# Mutational analysis of an antibody Fv designed against RsfS

The target was the ribosomal silencing factor RsfS from a bacterium of the PVC group.

Target sequence: MAIQPEQIAREAAAALDAKQAEDIRIYDVRGVSNLTDVTIVATGTSGPHLKALISEVQRRMKDLGVASYRTSGTPDSGWVVVDYVHVVVHVFSPEARDYYAIEKLWATATVIPLPQF

Starting Fv: VH: EVQLVESGAEVKKPGSSVKVSCKASGGSFSSSVFSWVRQAPGQGLEWMGRINLYIDTTRYAQKFQGRVTITADESTSTAYMELSSLRSEDTAVYYCARGVRLSGRNIPAYWGQGTTVTVSS VL: QSALTQPASVSGSLGQSVTISCTGTSSDVGRRNVVSWYQQHPGKAPNLMIYDSYRFSGVSNRFSGSKSGNTASLTISGLQAEDEADYYCSSSANLNGLVFGGGTKLTVL

Predicted complex (target, then binder):
């Protein structure tokens, strides 16, 4: 069976949680955004932390057989995006998350509860 | 088994400092998050700050900024909280608590027995 | 630091149910916050009971947590004598750390 966006999102969130990301949120953006189905947002506290977060997400997605479509941004910039087509993962520095405030775009989106890992 | 054992009760004079220790056993110390929470007699719980040893960060509650220092010593698996410029209202029981990752947060889950600090002349 | 408001006391009879509320601003008890509940018996350290809507390991299913709007609630069903204690809510958001409510004394009649 094809891997559903919800399963991809669960594994990405598990990766972020395992590396101590803060404020992990999962948004169902169907009907709110035309770019993807599910968006995940998390905060890291430094460039090296952001790198560790992204590396673990990528490692777990590879093990799951889900290849990244595109990676944008850099840890030094404070905003990195990993695009898995139906799931997009954003990791931010605290300052970048507050400044860009992209979650306002999804104010009406359903928040998917973060599962226990 | 996770256990936290705090240092013994202390009596301090106003203007001095106190340093409370919290010896941890069980789990990995270097990947742990420790919070310090105090409770004045007959009062509620008050979060003072935390140290996250995994990502090497420290956070303090605004009220204690400038007076509290939270540190850790990996070689002895011990976390410390030092509160300076003590006043009588700092009389309280001081708890250390070890966080567990729950719902994407480090939630204080395992607590020490508490250290009573009394500030009097 | 923003206050979480809890009633000072609540009471209930053996075998009945009680609910303890915890109200704050949207920054304290909103969609992005994890609200936890602690039980504290006299002279003892707090015990984590509930995080978000889940019971912590070893906690009786008589305890349940919920959240609606800016209010979190702890419900205790089938009250027993040992449930008599102080109860604290706490909120964890982003990197700002934790905040505790003022506490609620539960008396079992």
């Amino acid at each position: 069976m094809a891997i559903q966006p919800e399963q991809i999102a669960r594994e990405a969130a598990a990766a972020l949680d395992a590396k101590q990301a803060e404020d992990i949120r999962i948004y169902d953006v169907r009907g709110v955004s035309n770019l993807t189905d599910v968006t995940i947002v998390a905060t890291g506290t430094s460039g090296p932390h952001l790198k560790a977060l992204i590396s673990e997400v990528q490692r777990r997605m590879k093990d799951l057989g889900v290849a990244s479509y595109r990676t944008s941004g850099t840890p030094d910039s404070g905003w990195v995006v990993v695009d898995y087509v139906h799931v997009v993962v954003h990791v931010f520095s605290p300052e970048a998350r507050d400044y860009y405030a992209i979650e306002k775009l999804w104010a009406t989106a359903t928040v998917i509860p973060l599962p226990q890992f | 088994e996770v256990q936290l054992v705090e240092s013994g009760a202390e009596v301090k004079k106003p203007g001095s400092s106190v340093k409370v220790s919290c010896k941890a056993s069980g789990g990995s110390f270097s990947s742990s998050v420790f919070s310090w929470v105090r409770q004045a007699p007959g009062q509620g719980l008050e979060w003072m700050g935390r140290i996250n040893l995994y990502i090497d960060t420290t956070r303090y509650a605004q009220k204690f900024q400038g007076r509290v220092t939270i540190t850790a010593d990996e070689s002895t698996s011990t976390a410390y909280m030092e509160l300076s410029s003590l006043r009588s209202e700092d009389t309280a029981v001081y708890y250390c608590a070890r966080g567990v990752r729950l719902s994407g947060r480090n939630i204080p889950a395992y607590w020490g027995q508490g250290t009573t600090v009394t500030v009097s002349s | 630091q923003s206050a979480l408001t809890q009633p000072a006391s609540v009471s209930g009879s053996l075998g009945q149910s009680v609910t303890i509320s915890c109200t704050g601003t949207s920054s304290d008890v909103g969609r992005r916050n994890v609200v936890s509940w602690y039980q504290q018996h006299p002279g003892k350290a707090p015990n984590l009971m509930i995080y978000d809507s889940y019971r912590f390991s070893g906690v009786s299913n008589r305890f349940s947590g919920s959240k609606s709007g800016n209010t979190a609630s702890l419900t205790i069903s089938g009250l027993q004598a040992e449930d008599e204690a102080d109860y604290y809510c706490s909120s964890s958001a982003n990197l700002n750390g934790l905040v505790f409510g003022g506490g609620t004394k539960l008396t079992v009649l």

The site on the target ran from D17 to R25 and took in patches around H49, P94 and A107. Binder residues are marked HC (heavy chain) or LC (light chain) and numbered sequentially along each chain; unmarked residues belong to the target. Every structure and effect described here was computed, not measured.

## 1. HC G104N

With HC G104N, predicted binding fell sharply. The CDR-H3 glycine had lain close to target D17, A21, E22 and D23, and the mutant could not be placed reliably. There was probably no room for a side chain, and the starting Fv remained the baseline.

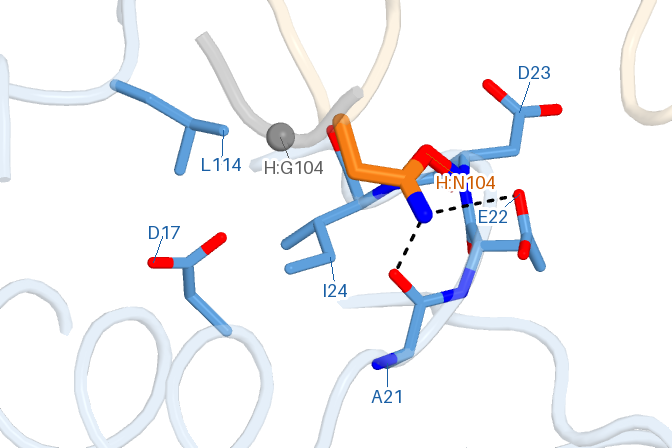
HC G104N near target D17, A21, E22 and D23, with the old residue in gray, the new in orange and the target in blue. Each close-up shows one of several predicted models, with close polar atoms joined by dashes; the text follows the consensus of the predictions, so the two can differ.

## 2. LC R32Y and LC S92R

The next design paired LC R32Y with LC S92R, which hurt predicted binding. LC R32 had formed salt bridges with D23 and E103, despite lying near the positive R25 and R97, while LC S92 had no stable contact. The variant's pose was too uncertain to separate the mutations' effects, and the pair was set aside.

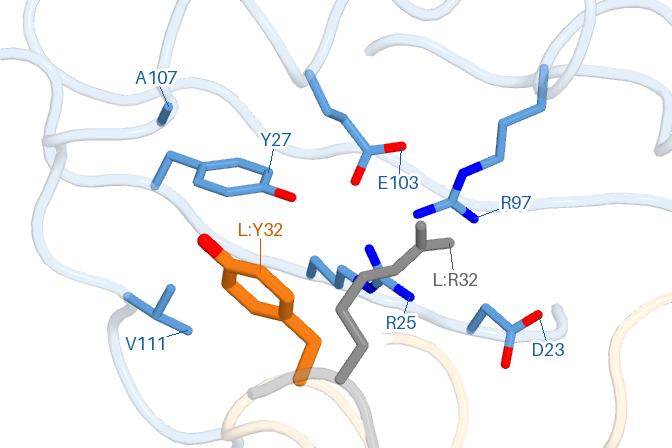
LC R32Y with target D23, R25, Y27, R97 and E103.

## 3. LC N94I

When LC N94I was introduced, modelled binding weakened greatly. The CDR-L3 asparagine had no persistent contact and the mutant had no dependable pose, so the contacts left this loss unexplained. The baseline was unchanged.

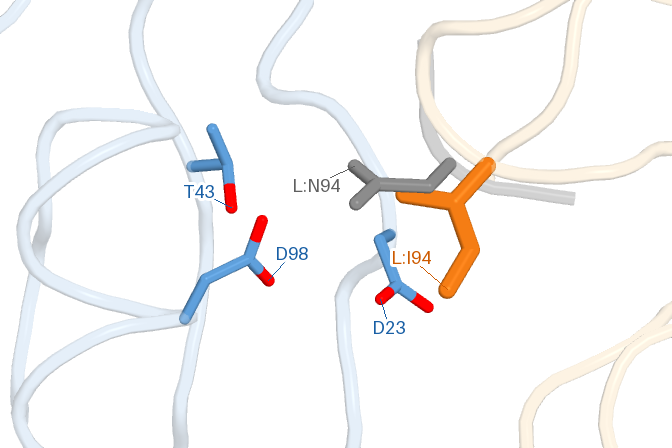
LC N94I with target D23, T43 and D98.

## 4. HC N52Y, LC R32Y and LC S92R

In the variant carrying HC N52Y, LC R32Y and LC S92R, predicted binding was much stronger than in the baseline. HC N52 in CDR-H2 had only grazed Q20, whereas tyrosine hydrogen-bonded to E22 and packed against E22 and T45. In CDR-L1, LC Y32 traded the arginine's salt bridges and like-charge neighbours for packing against Y27 and V111 and hydrogen bonds with R25 and A107. In CDR-L3, LC R92 formed salt bridges with D23 and D98.

The LC pair alone had done harm in design 2, so HC N52Y made the difference in this background, plausibly by reaching surface that asparagine could not. All three mutations entered the baseline.

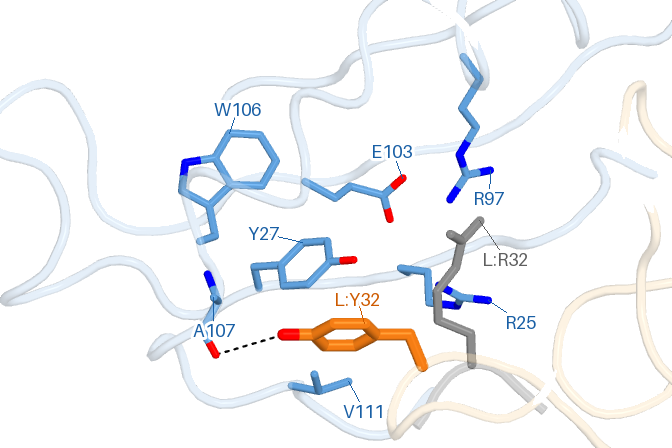
LC R32Y with target R25, Y27, A107 and V111.

## 5. HC Y54F

With HC Y54F, predicted binding rose. The CDR-H2 tyrosine had packed against K19 and Q20 and hydrogen-bonded to H49 and the K19 backbone. Phenylalanine gave up those bonds but rested against all three residues. The ring appeared to matter more than the hydroxyl, whose bonds may not have repaid the cost of shedding water. The mutation was carried forward.

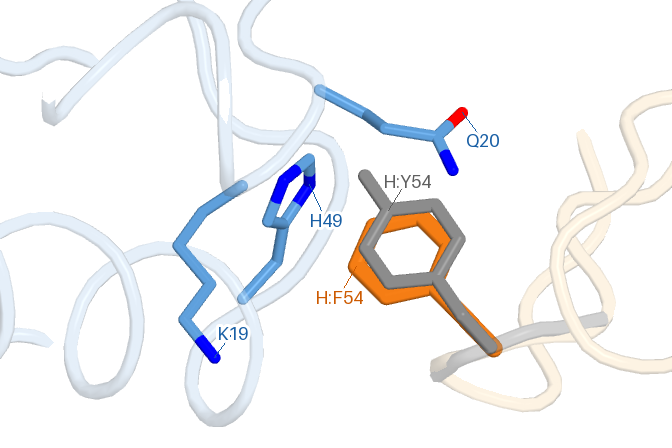
HC Y54F with target K19, Q20 and H49.

## 6. HC R59Y, LC Y32F and LC L95N

This design combined HC R59Y, LC Y32F and LC L95N, and it severely impaired computed binding. HC R59 had formed a salt bridge with E95 and lain against T45 and P94, while LC L95 had engaged E95 and D98. Neither replacement held a stable contact. LC F32 only brushed R25, where tyrosine had packed against Y27 and V111. The loss could not be assigned to one mutation, and none was kept.

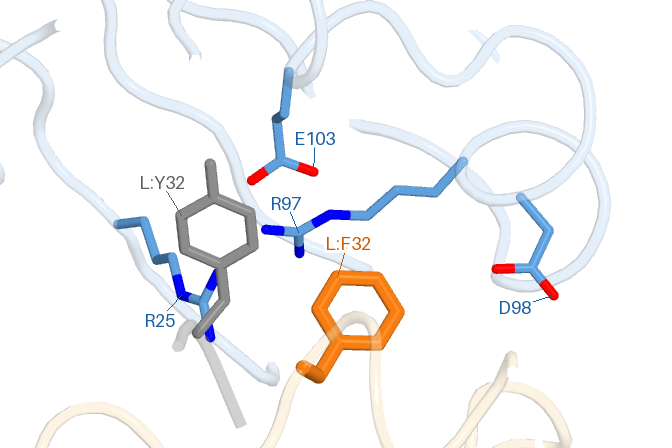
LC Y32F with target R25, R97, D98 and E103, the old binder overlaid on the new pose.

## 7. HC T57N and LC R31F

When HC T57N and LC R31F were introduced, predicted binding weakened. HC N57 hydrogen-bonded to T45, replacing threonine's packing there and its bond to S46. LC R31 had hydrogen-bonded to the backbone of W106, A107 and A109, whereas phenylalanine, whose side chain has no donor, merely skimmed R25 and Y27. That loss was a plausible cause, though not isolated. The baseline stood.

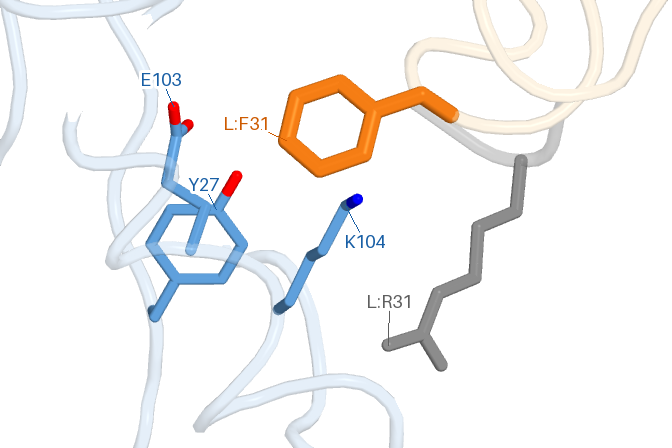
LC R31F with target Y27, E103 and K104, the old binder overlaid on the new pose.

## 8. HC F54Q and HC R101H

In the variant with HC F54Q and HC R101H, modelled binding was far weaker than in the baseline. HC R101 in CDR-H3 had formed a salt bridge with D17 and hydrogen bonds to the Q20 and A21 backbone, which the shorter, mostly neutral histidine was unlikely to reproduce. The HC F54 ring was removed as well, so either change could have been responsible. No reliable pose emerged, and both were dropped.

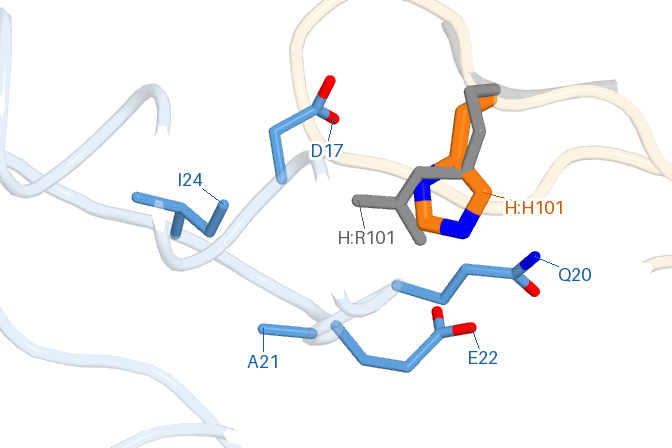
HC R101H with target D17, Q20 and A21.

## 9. HC F54T

With HC F54T, predicted binding went down. Threonine made only glancing contact with Q20, where phenylalanine had spanned K19, Q20 and H49. Hydrogen bonds from HC S31 and HC R101 to Q20 also disappeared, suggesting that the small side chain left this patch less well seated. Phenylalanine was retained.

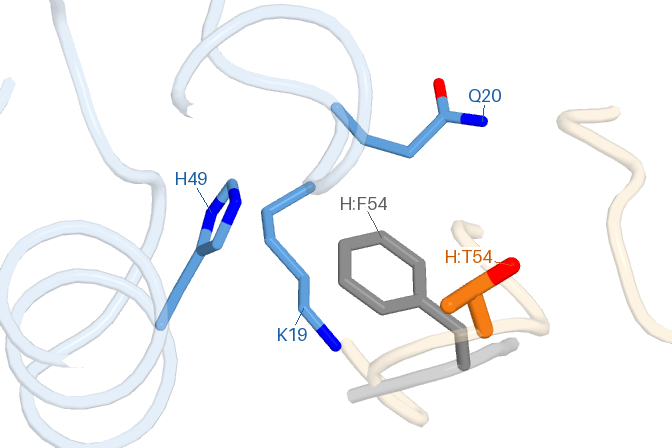
HC F54T with target K19, Q20 and H49.

## 10. LC Y32V, LC R92Y and LC L95I

Next came LC Y32V, LC R92Y and LC L95I, which together left predicted binding about the same. LC V32 packed against R25 and V111 instead of Y27 and V111. LC Y92 exchanged the D23 salt bridge for packing against E22 and D23, and LC I95 covered P94, E95 and D98. These positions seemed to tolerate other packing arrangements, although gains and losses may have cancelled. The baseline was kept.

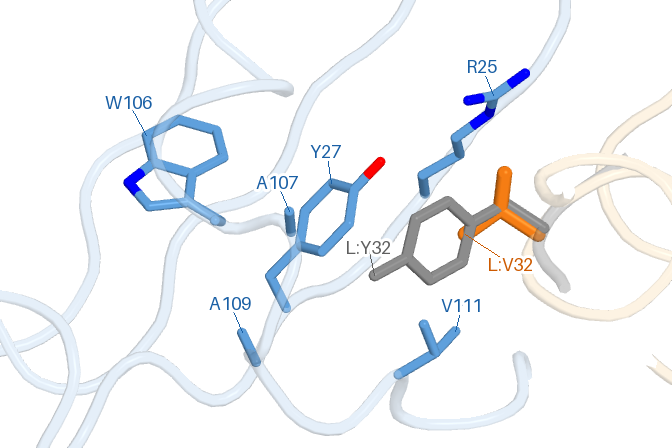
LC Y32V with target R25, Y27 and V111.

## 11. LC N33S and LC N94I

When LC N33S and LC N94I were introduced, computed binding improved. Before and after, LC position 33 only grazed R25 and LC position 94 only grazed D98, so their own contacts did not explain the gain. The effect may have been indirect, through CDR-L1: LC R31 gained a backbone hydrogen bond to R25 and packing against A107, and LC Y32 reached K104.

LC N94I alone had been very harmful in design 3, so its effect apparently depended on the surrounding sequence or was outweighed here. Both mutations joined the baseline.

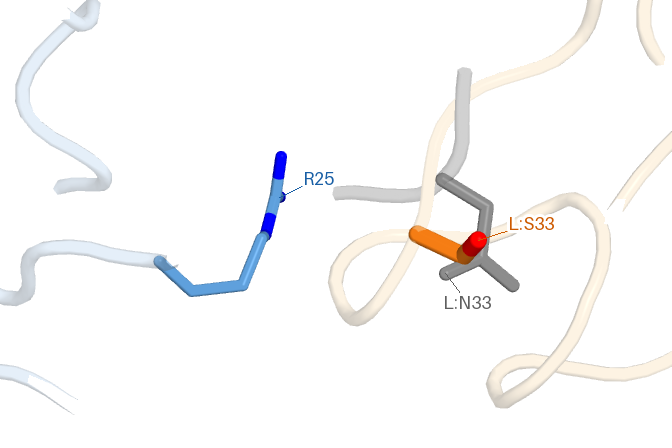
LC N33S with target R25.

## 12. LC L95V and LC N96Q

In the variant with LC L95V and LC N96Q, predicted binding was weaker than in the baseline. Valine still met E95 but lacked leucine's backbone hydrogen bond to D98. Glutamine lost the packing of LC N96 against E22 and P94. Although conservative, the changes in length probably disturbed the fit of CDR-L3, and neither was adopted.

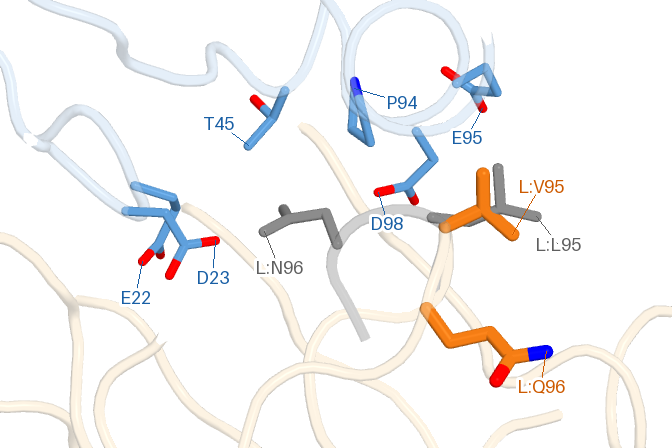
LC L95V and LC N96Q with target E22, P94, E95 and D98.

## 13. HC R101S and LC Y32W

With HC R101S and LC Y32W, predicted binding dropped steeply. Serine could not supply arginine's salt bridge to D17, and tryptophan may have been too bulky where LC Y32 met Y27, E103 and K104. Without a trustworthy pose, both explanations remained tentative. The design was discarded.

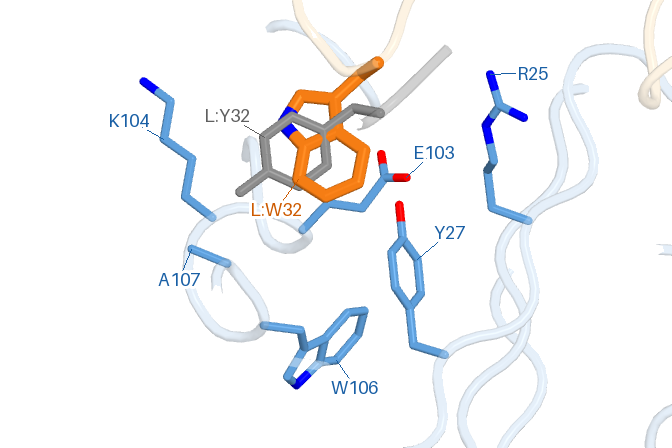
LC Y32W with target Y27, E103 and K104.

## 14. HC Y52H

The single mutation HC Y52H greatly harmed modelled binding. Tyrosine had hydrogen-bonded to E22 and packed against E22 and T45, but the histidine variant found no well-defined pose. Together with design 4, this suggested that the position needed tyrosine's size and reach, which neither asparagine nor histidine offered. Tyrosine stayed.

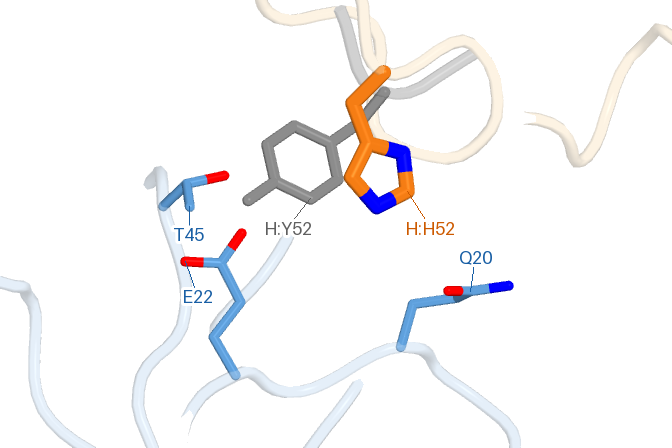
HC Y52H with target Q20, E22 and T45.

## 15. HC F54V

When HC F54V was introduced, predicted binding weakened greatly. Valine kept contact with Q20 but lost K19 and H49, and it was not adopted. Since threonine had also fared poorly, a short branched side chain, polar or not, seemed unable to replace the broad aromatic ring.

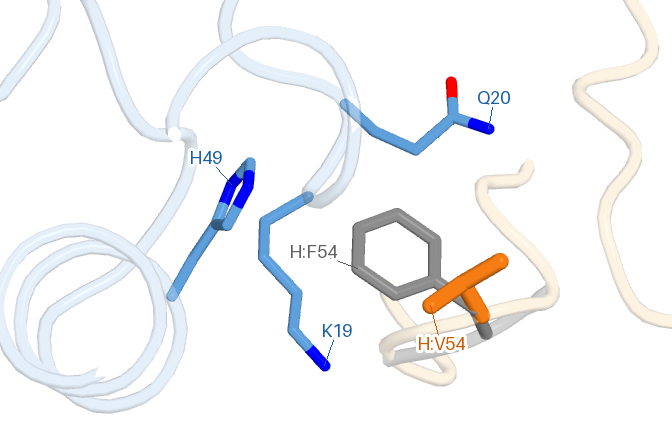
HC F54V with target K19, Q20 and H49.

## 16. HC R101L and LC R31T

In the variant with HC R101L and LC R31T, computed binding was much weaker than in the baseline. Both arginines had hydrogen-bonded to target backbone, HC R101 at Q20 and A21 and LC R31 at W106, A107 and A109. Leucine has no side-chain donor, and threonine was probably too short. The pose was uncertain and the effects inseparable, and the baseline was retained.

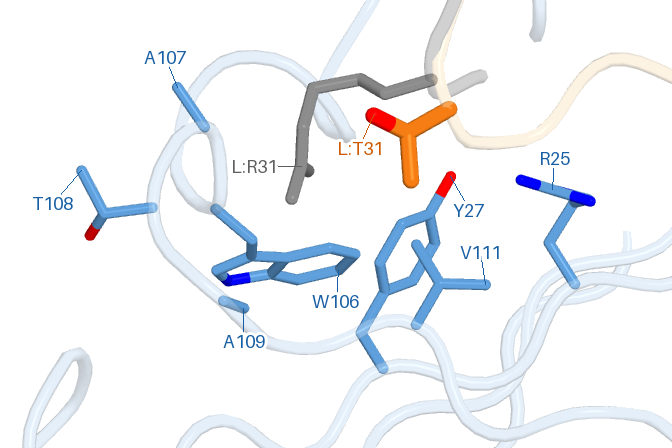
LC R31T with target R25, W106, A107 and A109, the variant overlaid on the earlier design's pose.

## 17. HC R105Y

With HC R105Y, predicted binding fell sharply. The CDR-H3 arginine had formed a salt bridge with D23, whereas tyrosine packed against D23 and hydrogen-bonded to R25. The neighbouring HC N106 also lost its backbone hydrogen bond to E22. Neutral contacts apparently did not compensate for the charge pair, and arginine was kept.

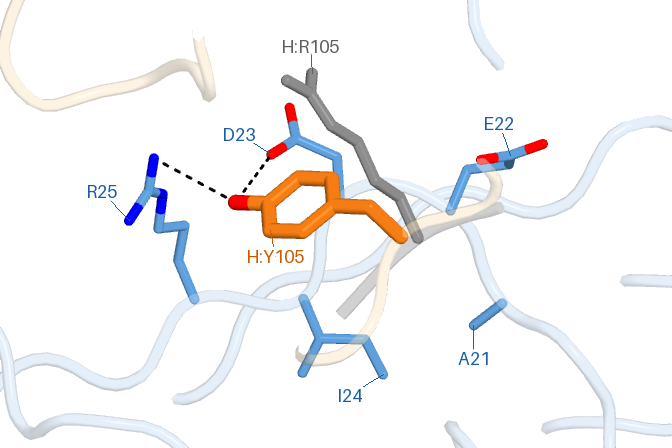
HC R105Y with target E22, D23 and R25.

## Final design

Design 11 was the best overall, with predicted binding far stronger than at the start and a confidently modelled interface. It carried HC N52Y, HC Y54F, LC R32Y, LC N33S, LC S92R and LC N94I.

Final Fv: VH: EVQLVESGAEVKKPGSSVKVSCKASGGSFSSSVFSWVRQAPGQGLEWMGRIYLFIDTTRYAQKFQGRVTITADESTSTAYMELSSLRSEDTAVYYCARGVRLSGRNIPAYWGQGTTVTVSS VL: QSALTQPASVSGSLGQSVTISCTGTSSDVGRYSVVSWYQQHPGKAPNLMIYDSYRFSGVSNRFSGSKSGNTASLTISGLQAEDEADYYCSSRAILNGLVFGGGTKLTVL

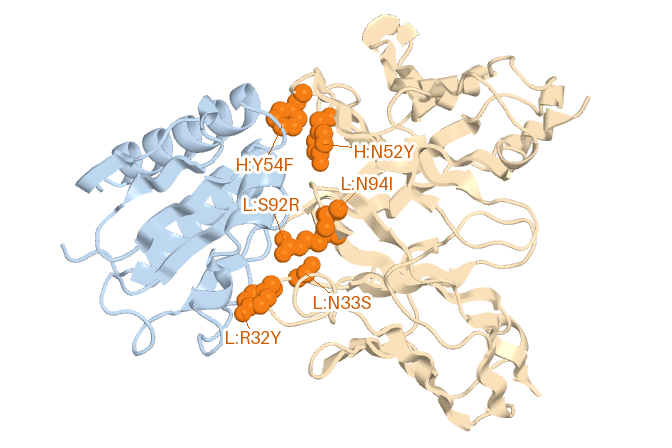
The final complex, with the target in pale blue, the binder in pale orange and side chains that differ from the start as orange spheres.

## What the predictions favored

The predictions favored aromatic residues in CDR-H2: tyrosine at HC 52 against target E22 and T45, and phenylalanine at HC 54 across K19, Q20 and H49. In CDR-H3, they favored glycine at HC 104, whose backbone paired with that of D23 and I24, and arginine at HC 105 opposite D23.

Arginine was also preferred at HC 101, for D17 and the nearby backbone, and at LC 31, for the backbone around A107, though this evidence came only from combined mutations. The same caveat applied to HC R59 and LC N96 near P94. LC 32, 92 and 95 appeared more flexible, accepting a set of replacements that still packed against the target.

The changes to avoid were a side chain at HC 104, smaller residues at HC 52 or 54, and removal of the arginines at HC 101, HC 105 and LC 31.